# Designing a minibinder against an Amylolactobacillus RNase H domain

The target is an RNase H type-1 domain-containing protein from Amylolactobacillus.

Target sequence: MLIIKTDAAFDPVTKNASIAYVIQDFTSKRIIASNAKRINVQDNHQAEFEALIDALKYLIDHDLTESIIEILTDSKGLFLSIEKSYSKSYPAESQLITDLLSQFNLYYTKLISDKENKHAHRLAITALHKKKEDQ

Starting minibinder: MSYNVTKEEAKELERIAEELVEEHAGGLSEELRMYVFYALQNQFEFRLSYARENGEPVPPFPGGPEDYEVTDENVRLVLDRVLEKVRKKQQ

Modelled complex:
């Protein structure tokens, strides 16, 4: 069973954005993988969806779809979109997440506080301040 | 915890989820029992928190019950939906 933690960072003045994920073994809490990068998005909410998309694609590309996954997010919008399999504001991103999740064995989503998501947050903030060519 | 539930409520919902796993998921593997437990626990907390914050139950959508209060009937509906997801993935 795997834990996925995701976060995003967005500067509304510069429109700079970044996403991050941390993937851990559920029992040992050992980090299996992590990533963070700059992305092009319109707002912070879109970035939250993109962070999960990037994490799910990593798991698919590494043949980890037979794992049961716990998805941890501090985004109420992303959480509700997954629960509904729908988003009025981000329908394309919601549909892509639904399609990606259909490839997995079993999953559930948990809404967490910012304090519970510090590692993913630090990765996103660090990536937000990097130059694109360095990523 | 991000849900709008008390620590006492969270512990009670955890105990209910544990009992349901022992009573209804005893034939499943340890990993599937863990899935059922955490899926139930999170659904119970989410649905209680949603109703408290919005003054109305969680609306009908894929994977959710039509009405939400923590009652014997609603707990059973959530359990049946979680177990159905497990059965589908085992086929």
């Amino acid at each position: 069973m795997l834990i996925i933690k995701t976060d995003a960072a967005f500067d509304p003045v510069t429109k700079n954005a970044s996403i991050a994920y941390v993937i851990q073994d559920f029992t040992s809490k050992r980090i299996i993988a992590s990533n963070a990068k700059r992305i092009n998005v319109q707002d912070n909410h879109q970035a939250e969806f993109e962070a999960l998309i990037d994490a799910l694609k990593y798991l698919i590309d590494h043949d980890l779809t037979e794992s049961i996954i716990e998805i941890l997010t501090d985004s109420k919008g992303l959480f509700l979109s997954i629960e509904k399999s729908y988003s009025k504001s981000y329908p394309a991103e919601s549909q892509l997440i639904t399609d990606l999740l259909s490839q997995f064995n079993l999953y559930y989503t948990k809404l967490i506080s910012d304090k519970e998501n510090k590692h993913a947050h630090r990765l996103a903030i660090t990536a937000l301040h990097k130059k694109k060519e360095d990523q | 915890m991000s849900y709008n539930v008390t620590k006492e409520e969270a512990k009670e919902l955890e105990r209910i989820a544990e009992e349901l796993v022992e009573e209804h998921a005893g034939g499943l593997s340890e990993e599937l029992r863990m899935y059922v437990f955490y899926a139930l626990q999170n659904q119970f907390e989410f649905r209680l928190s949603y109703a408290r914050e919005n003054g109305e139950p969680v609306p009908p959508f894929p994977g959710g019950p039509e009405d939400y209060e923590v009652t014997d009937e609603n707990v059973r509906l959530v359990l049946d939906r979680v177990l159905e997801k497990v059965r589908k993935k085992q086929q």

All structures and binding effects here are computed from predicted interfaces, not measured.

## The central helix and its flanking contacts

Q: What do N42L and V86I do to the starting binder?

A: Predicted affinity is lower. On binder helix 2, N42 rests against target K110, and leucine adds contact with target Y108. Position 86, on helix 3, only grazes target L106 either way. Binder Y3 and Y35 lose their hydrogen bonds to the target backbone, which may outweigh the added packing.

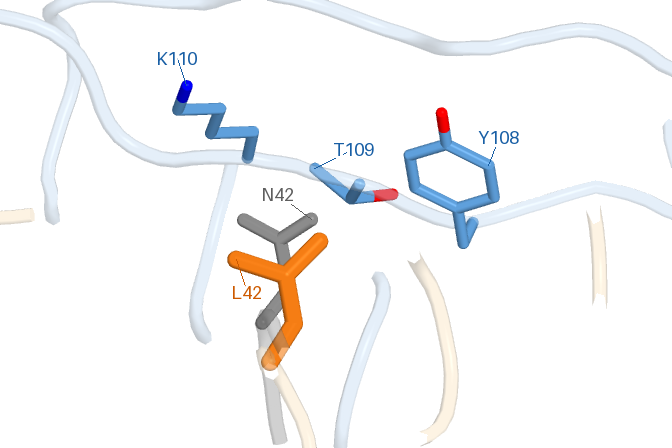
N42L beside target Y108, T109 and K110, with the old side chain gray, the new one orange and target residues blue. The close-ups each come from a single predicted structure, whose polar contacts are dashed; the text follows the consensus of the predictions, so the two can differ.

Q: How do S2L and K89R fare?

A: They bring a predicted loss. In the binder's opening loop, L2 settles against target F79 and L111, making more contact than serine. On helix 3, R89 trades lysine's hydrogen bonds to the backbone of target F104 and N105 for one to that of E66. Binder Y35 loses its hydrogen bond, so local gains may come at a cost elsewhere.

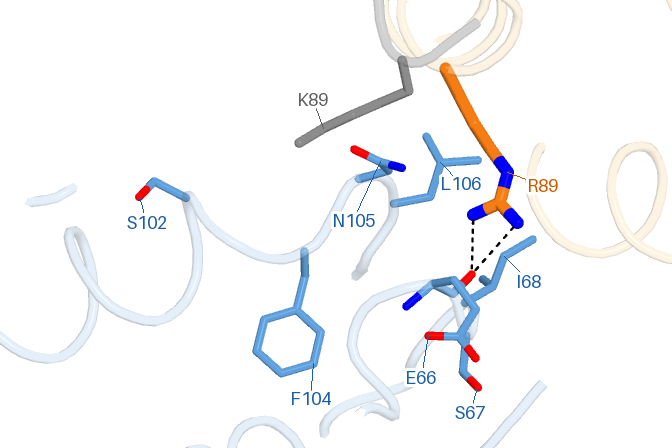
K89R near target E66, F104, N105 and L106.

Q: What about M34F and Q43S, both on helix 2?

A: The binder is predicted to bind much more weakly. Flexible M34 fits against target M1 and F26, whereas the rigid phenylalanine only brushes M1. Serine seems too short to keep Q43's hydrogen bond to target E83. Either loss could be responsible.

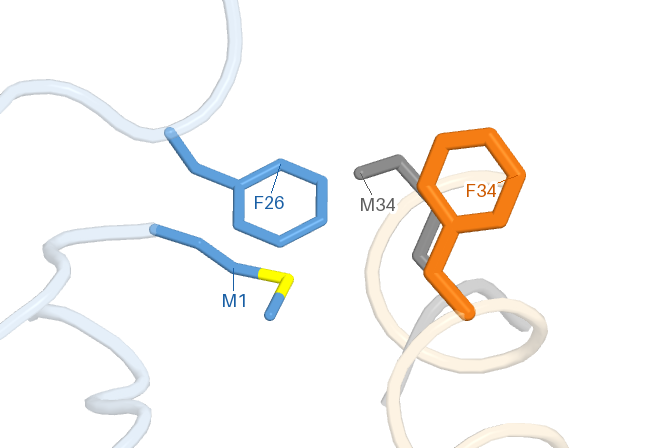
M34F with target M1 and F26.

Q: What happens with N42R and K85R?

A: The pair is expected to hurt. Binder R42 reaches target Y108 but puts a positive charge near target K110, a plausible source of repulsion. Position 85 remains marginal, skimming target L106 and now Y107. Binder Y3 and E31 also lose their hydrogen bonds to the target backbone.

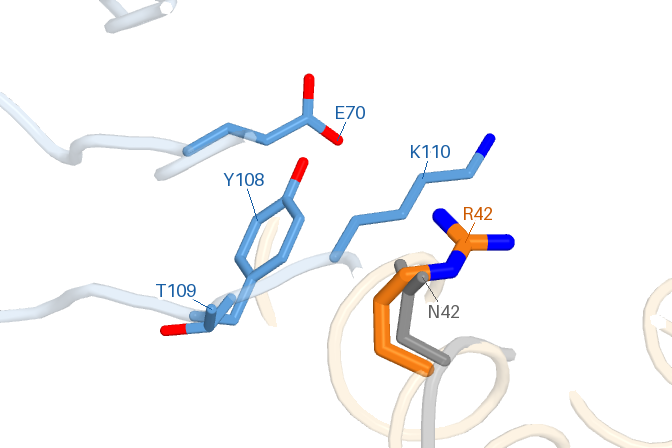
N42R among target E70, Y108, T109 and K110.

Q: Where do F46L and F61N lead?

A: Predicted affinity falls. The ring of binder F46, on helix 2, covers hydrophobic target F79 and L80, while the smaller leucine meets only E83. In a binder loop, F61 lies against target E83 and K84, and asparagine finds no lasting partner. Reduced nonpolar packing is a likely cause.

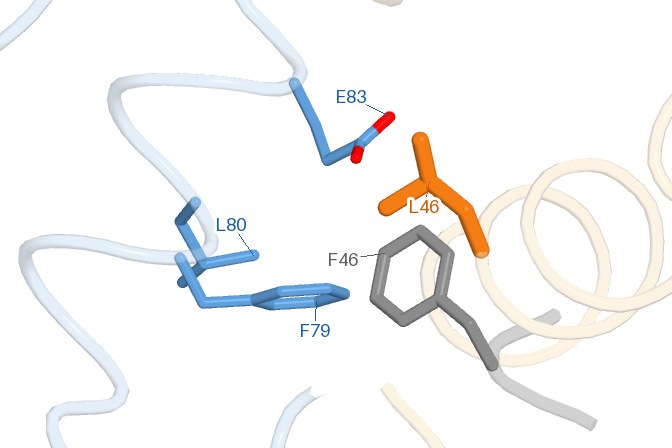
F46L facing target F79, L80 and E83.

Q: And N42E with F46E?

A: The predicted loss is large, and the binder cannot be placed reliably. Glutamate at 42 might seem a match for target K110, but glutamate at 46 offers a charge to the oily F79 and L80 patch. That mismatch is plausible, though no dependable contacts confirm it.

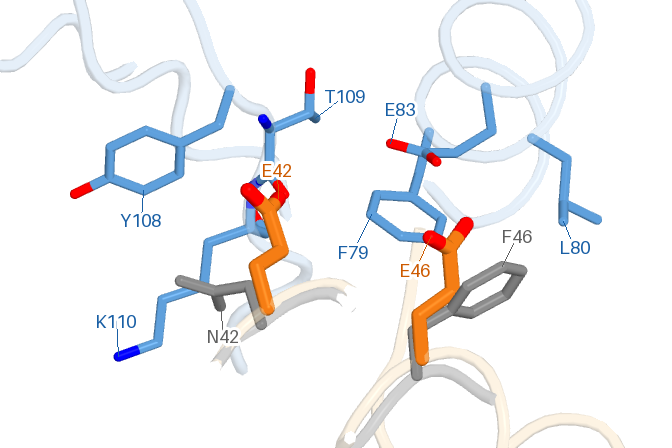
N42E and F46E overlaid on the earlier design's pose, near target F79, L80, E83 and K110.

## The interface rim and the Y108 surface

Q: What follows from M1A and V82I in the binder?

A: Predicted affinity is higher, and this variant becomes the working design. Binder M1 has no stable target contact, and alanine just grazes target L111, I112 and S113. Position 82, on helix 3, stays out of the interface. Elsewhere, binder A39, F46 and K85 gain packing against target Y108, E83 and L106 respectively, while binder F61 lets go. The benefit may be indirect, through a small change in how the binder sits.

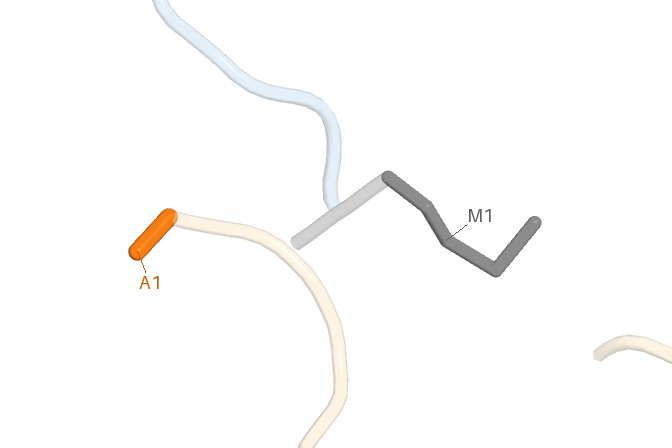
M1A with the old binder overlaid on the new pose, and no target residue near enough to draw.

Q: What comes of adding A39N and R81E?

A: This step gives a predicted gain, and both mutations join the working design. Position 39, on helix 2, leans on target Y108 as either alanine or asparagine, and position 81, on helix 3, has no steady partner before or after. Binder Y38 leaves Y108, and binder K89 drops its hydrogen bond to target F104. The contacts do not explain the gain.

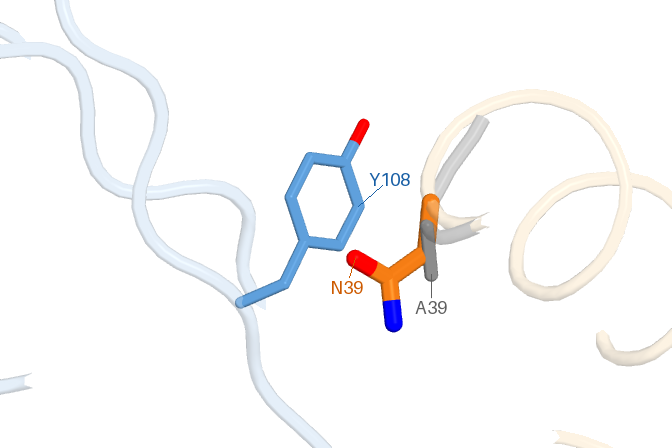
A39N against target Y108.

## The start of helix 2 and the target's strand

Q: How does the working design respond to E31M and L32F?

A: It is predicted to bind far more weakly, with no trustworthy placement. Binder E31 hydrogen-bonds to the backbone of target M1 and rests on I68, and methionine cannot offer the same polar group. Binder L32 only skims target I68 and L106, where a ring might cause crowding.

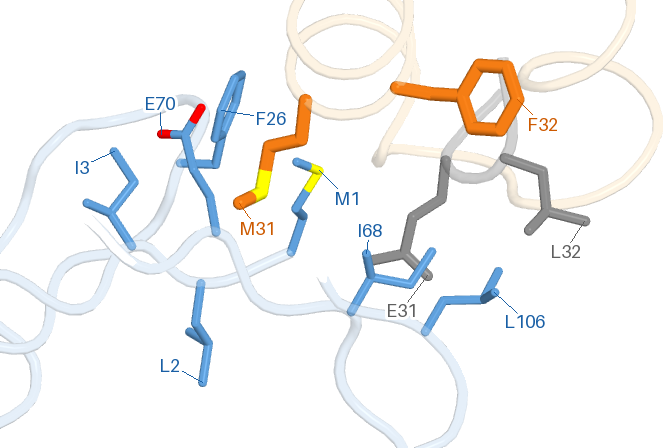
E31M and L32F overlaid on the earlier design's pose, near target M1, I68 and L106.

Q: What do E31N and N39S bring?

A: They bring a predicted loss. The shorter, neutral N31 gives up the hydrogen bond to target M1 and scarcely reaches I68. Binder S39 still contacts target Y108, and binder Y38 returns to it. The visible damage is at 31, although the serine may contribute.

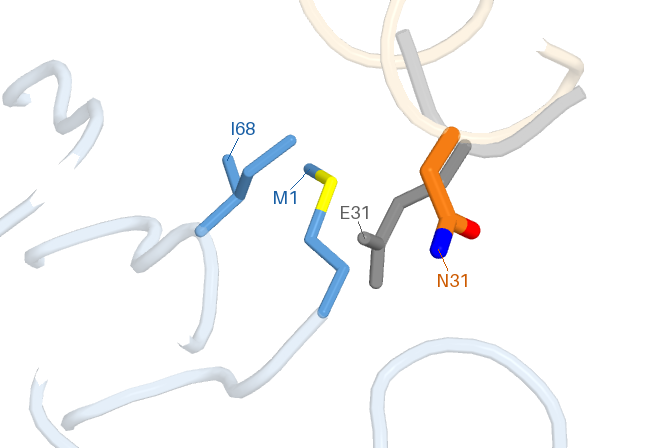
E31N near target M1 and I68.

Q: What is the effect of E31R with Y50K?

A: Predicted affinity is much lower. Binder R31 keeps contact with target I68 but loses the bond to M1, whose free amino group would probably prefer an acid nearby. Farther along helix 2, lysine gives up Y50's light touch on target L80, and binder F46 also slips off L80.

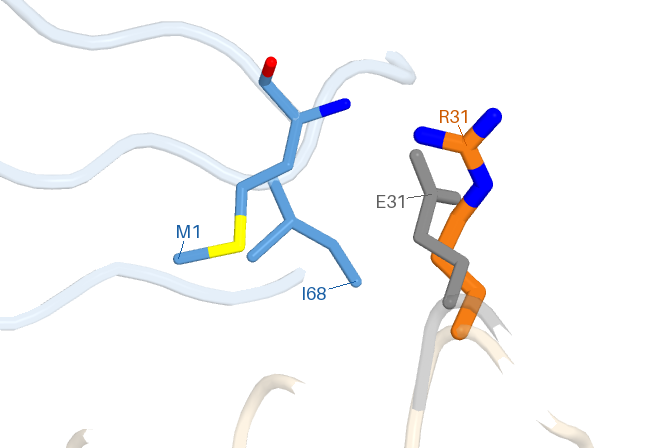
E31R alongside target M1 and I68.

Q: How about M34N and Y35V?

A: They are expected to hurt greatly, and no reliable complex emerges. Binder Y35 spans target I68 and the strand residues L106, Y107 and Y108, and hydrogen-bonds to the Y107 backbone. Valine lacks both the ring and the hydroxyl, while N34 is a short, polar stand-in for methionine against target M1 and F26.

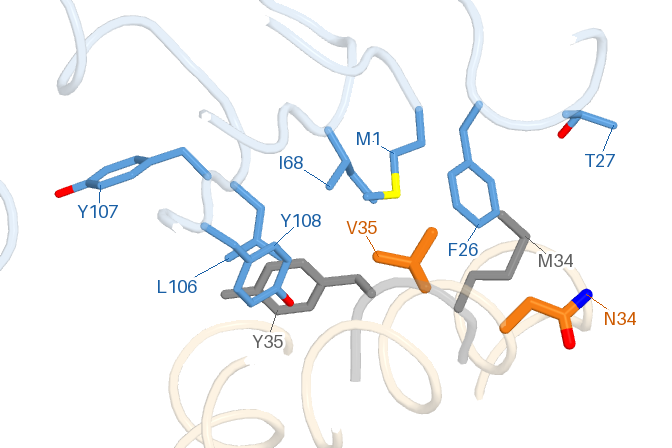
Y35V and M34N with target M1, F26, I68 and L106 to Y108.

Q: What happens with Y3R and Y35F?

A: A large predicted loss results. Binder F35 keeps tyrosine's packing partners but, lacking the hydroxyl, loses the bond to target Y107. In the opening loop, R3 abandons Y3's packing on target F79 and L111 and its hydrogen bond to the L111 backbone. The loss therefore cannot be pinned on the hydroxyl at 35 alone.

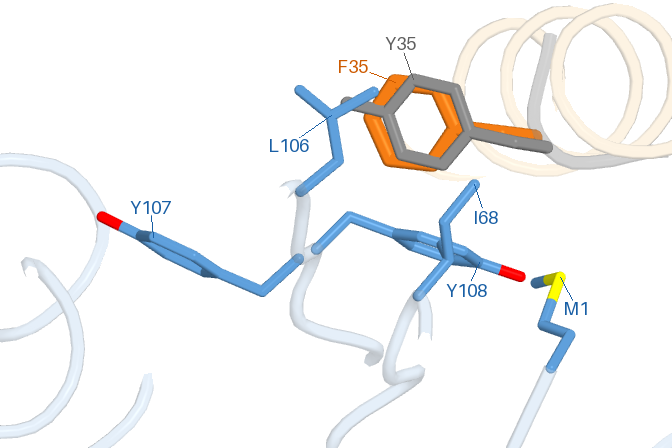
Y35F against target I68, L106, Y107 and Y108.

Q: Where do E31V and V86W leave the binder?

A: It is predicted to bind much more weakly, and its position becomes uncertain. Valine at 31 cannot reproduce glutamate's hydrogen bond to target M1. Binder V86 lies at the fringe of target L106, where tryptophan's bulk might disturb the interface or the binder's own fold.

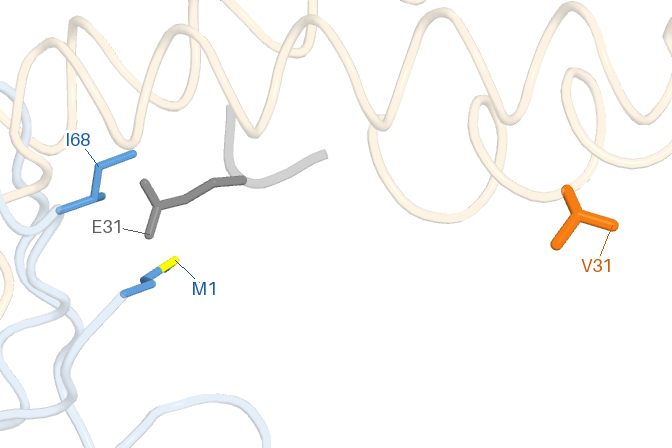
E31V overlaid on the earlier design's pose, beside target M1 and I68.

## The binder's N-terminus and the helix 2 face

Q: What do A1K and F46W do?

A: Predicted affinity is about the same, and the working design stays as it is. Binder position 1 has no persistent contact in either form. Binder W46 covers target F79 and L80 as phenylalanine does, suggesting that this patch accepts either ring. Binder Y35 and Q43 lose their hydrogen bonds, so these bonds may not be indispensable.

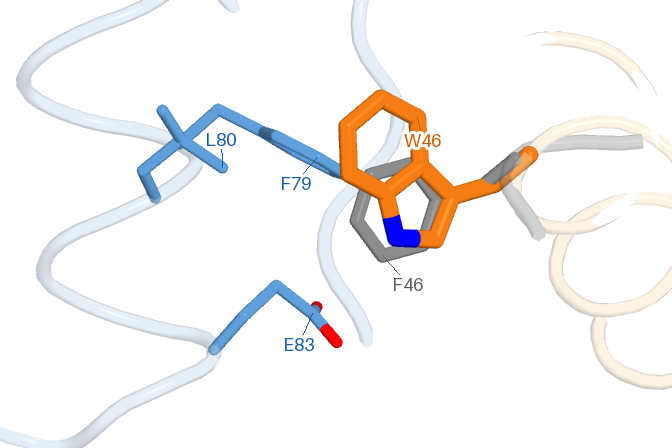
F46W facing target F79, L80 and E83.

Q: How do S2Y and Y35W fare?

A: Predicted affinity drops sharply. Binder Y2, like serine, only brushes the target around L111 and S113. Binder W35 keeps tyrosine's packing partners and adds target M1, but loses the bond to the Y107 backbone. The larger ring may fit less well despite touching more.

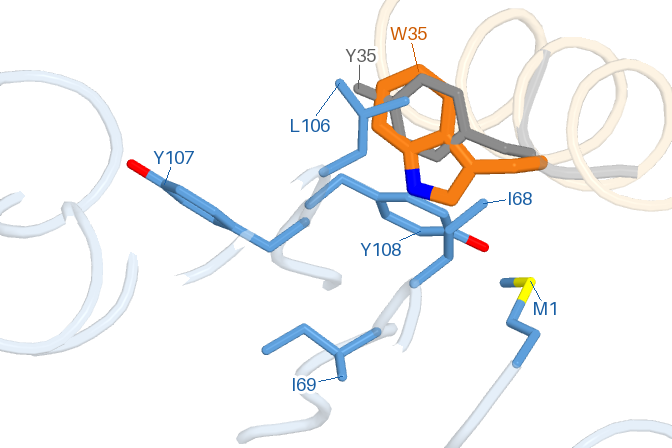
Y35W among target M1, I68, L106, Y107 and Y108.

Q: What comes of A1V and N39W?

A: The predicted loss is large. Binder V1 makes only glancing contact with target S113 and E116. Binder W39 rests on target Y108 as asparagine does, but binder N42 loses its contact with Y108 while binder Y38 regains one. Tryptophan may crowd this surface and shift its neighbors.

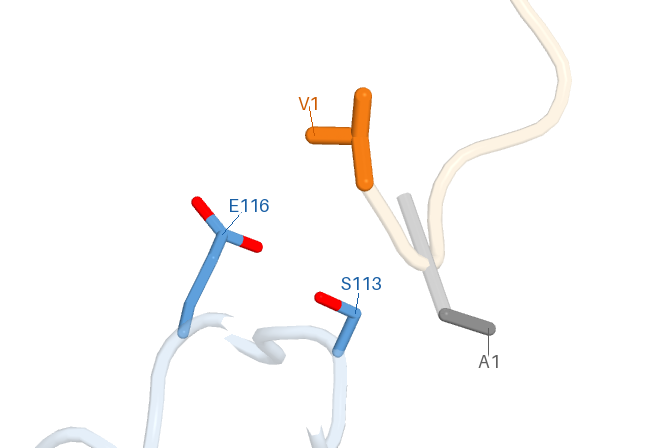
A1V with the old binder overlaid on the new pose, near target S113 and E116.

## What this target wants

The best design carries M1A, A39N, R81E and V82I. Its predicted affinity is far higher than the starting binder's, and its interface is modelled with confidence.

Final design: ASYNVTKEEAKELERIAEELVEEHAGGLSEELRMYVFYNLQNQFEFRLSYARENGEPVPPFPGGPEDYEVTDENVRLVLDEILEKVRKKQQ

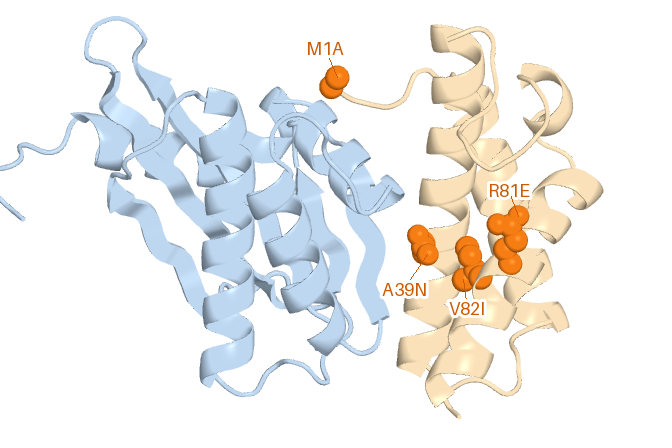
The final complex, with the target pale blue, the binder pale orange and side chains that differ from the start as orange spheres.

Because the mutations come in pairs, single-position preferences are inferences. The predictions favor an interface carried by binder helix 2: glutamate at 31 for the backbone of target M1, flexible methionine at 34 for M1 and F26, and tyrosine at 35 for I68 and L106 to Y108. Binder Y38 also rests on target F26.

Farther along, they favor modest polar side chains. Binder N39 meets target Y108, N42 contacts Y108 and K110 and hydrogen-bonds to the T109 backbone, and Q43 bonds to E83. Position 46 suits phenylalanine or tryptophan over target F79 and L80. At the flanks, binder Y3 holds target F79 and L111, and binder K89 lies against L106.

The predictions argue against replacing binder Y3, E31, M34 or Y35, placing a charge at 42 or 46, or adding large rings at 32, 39 or 86. They favor keeping these contacts while making modest changes at the rim and away from the interface.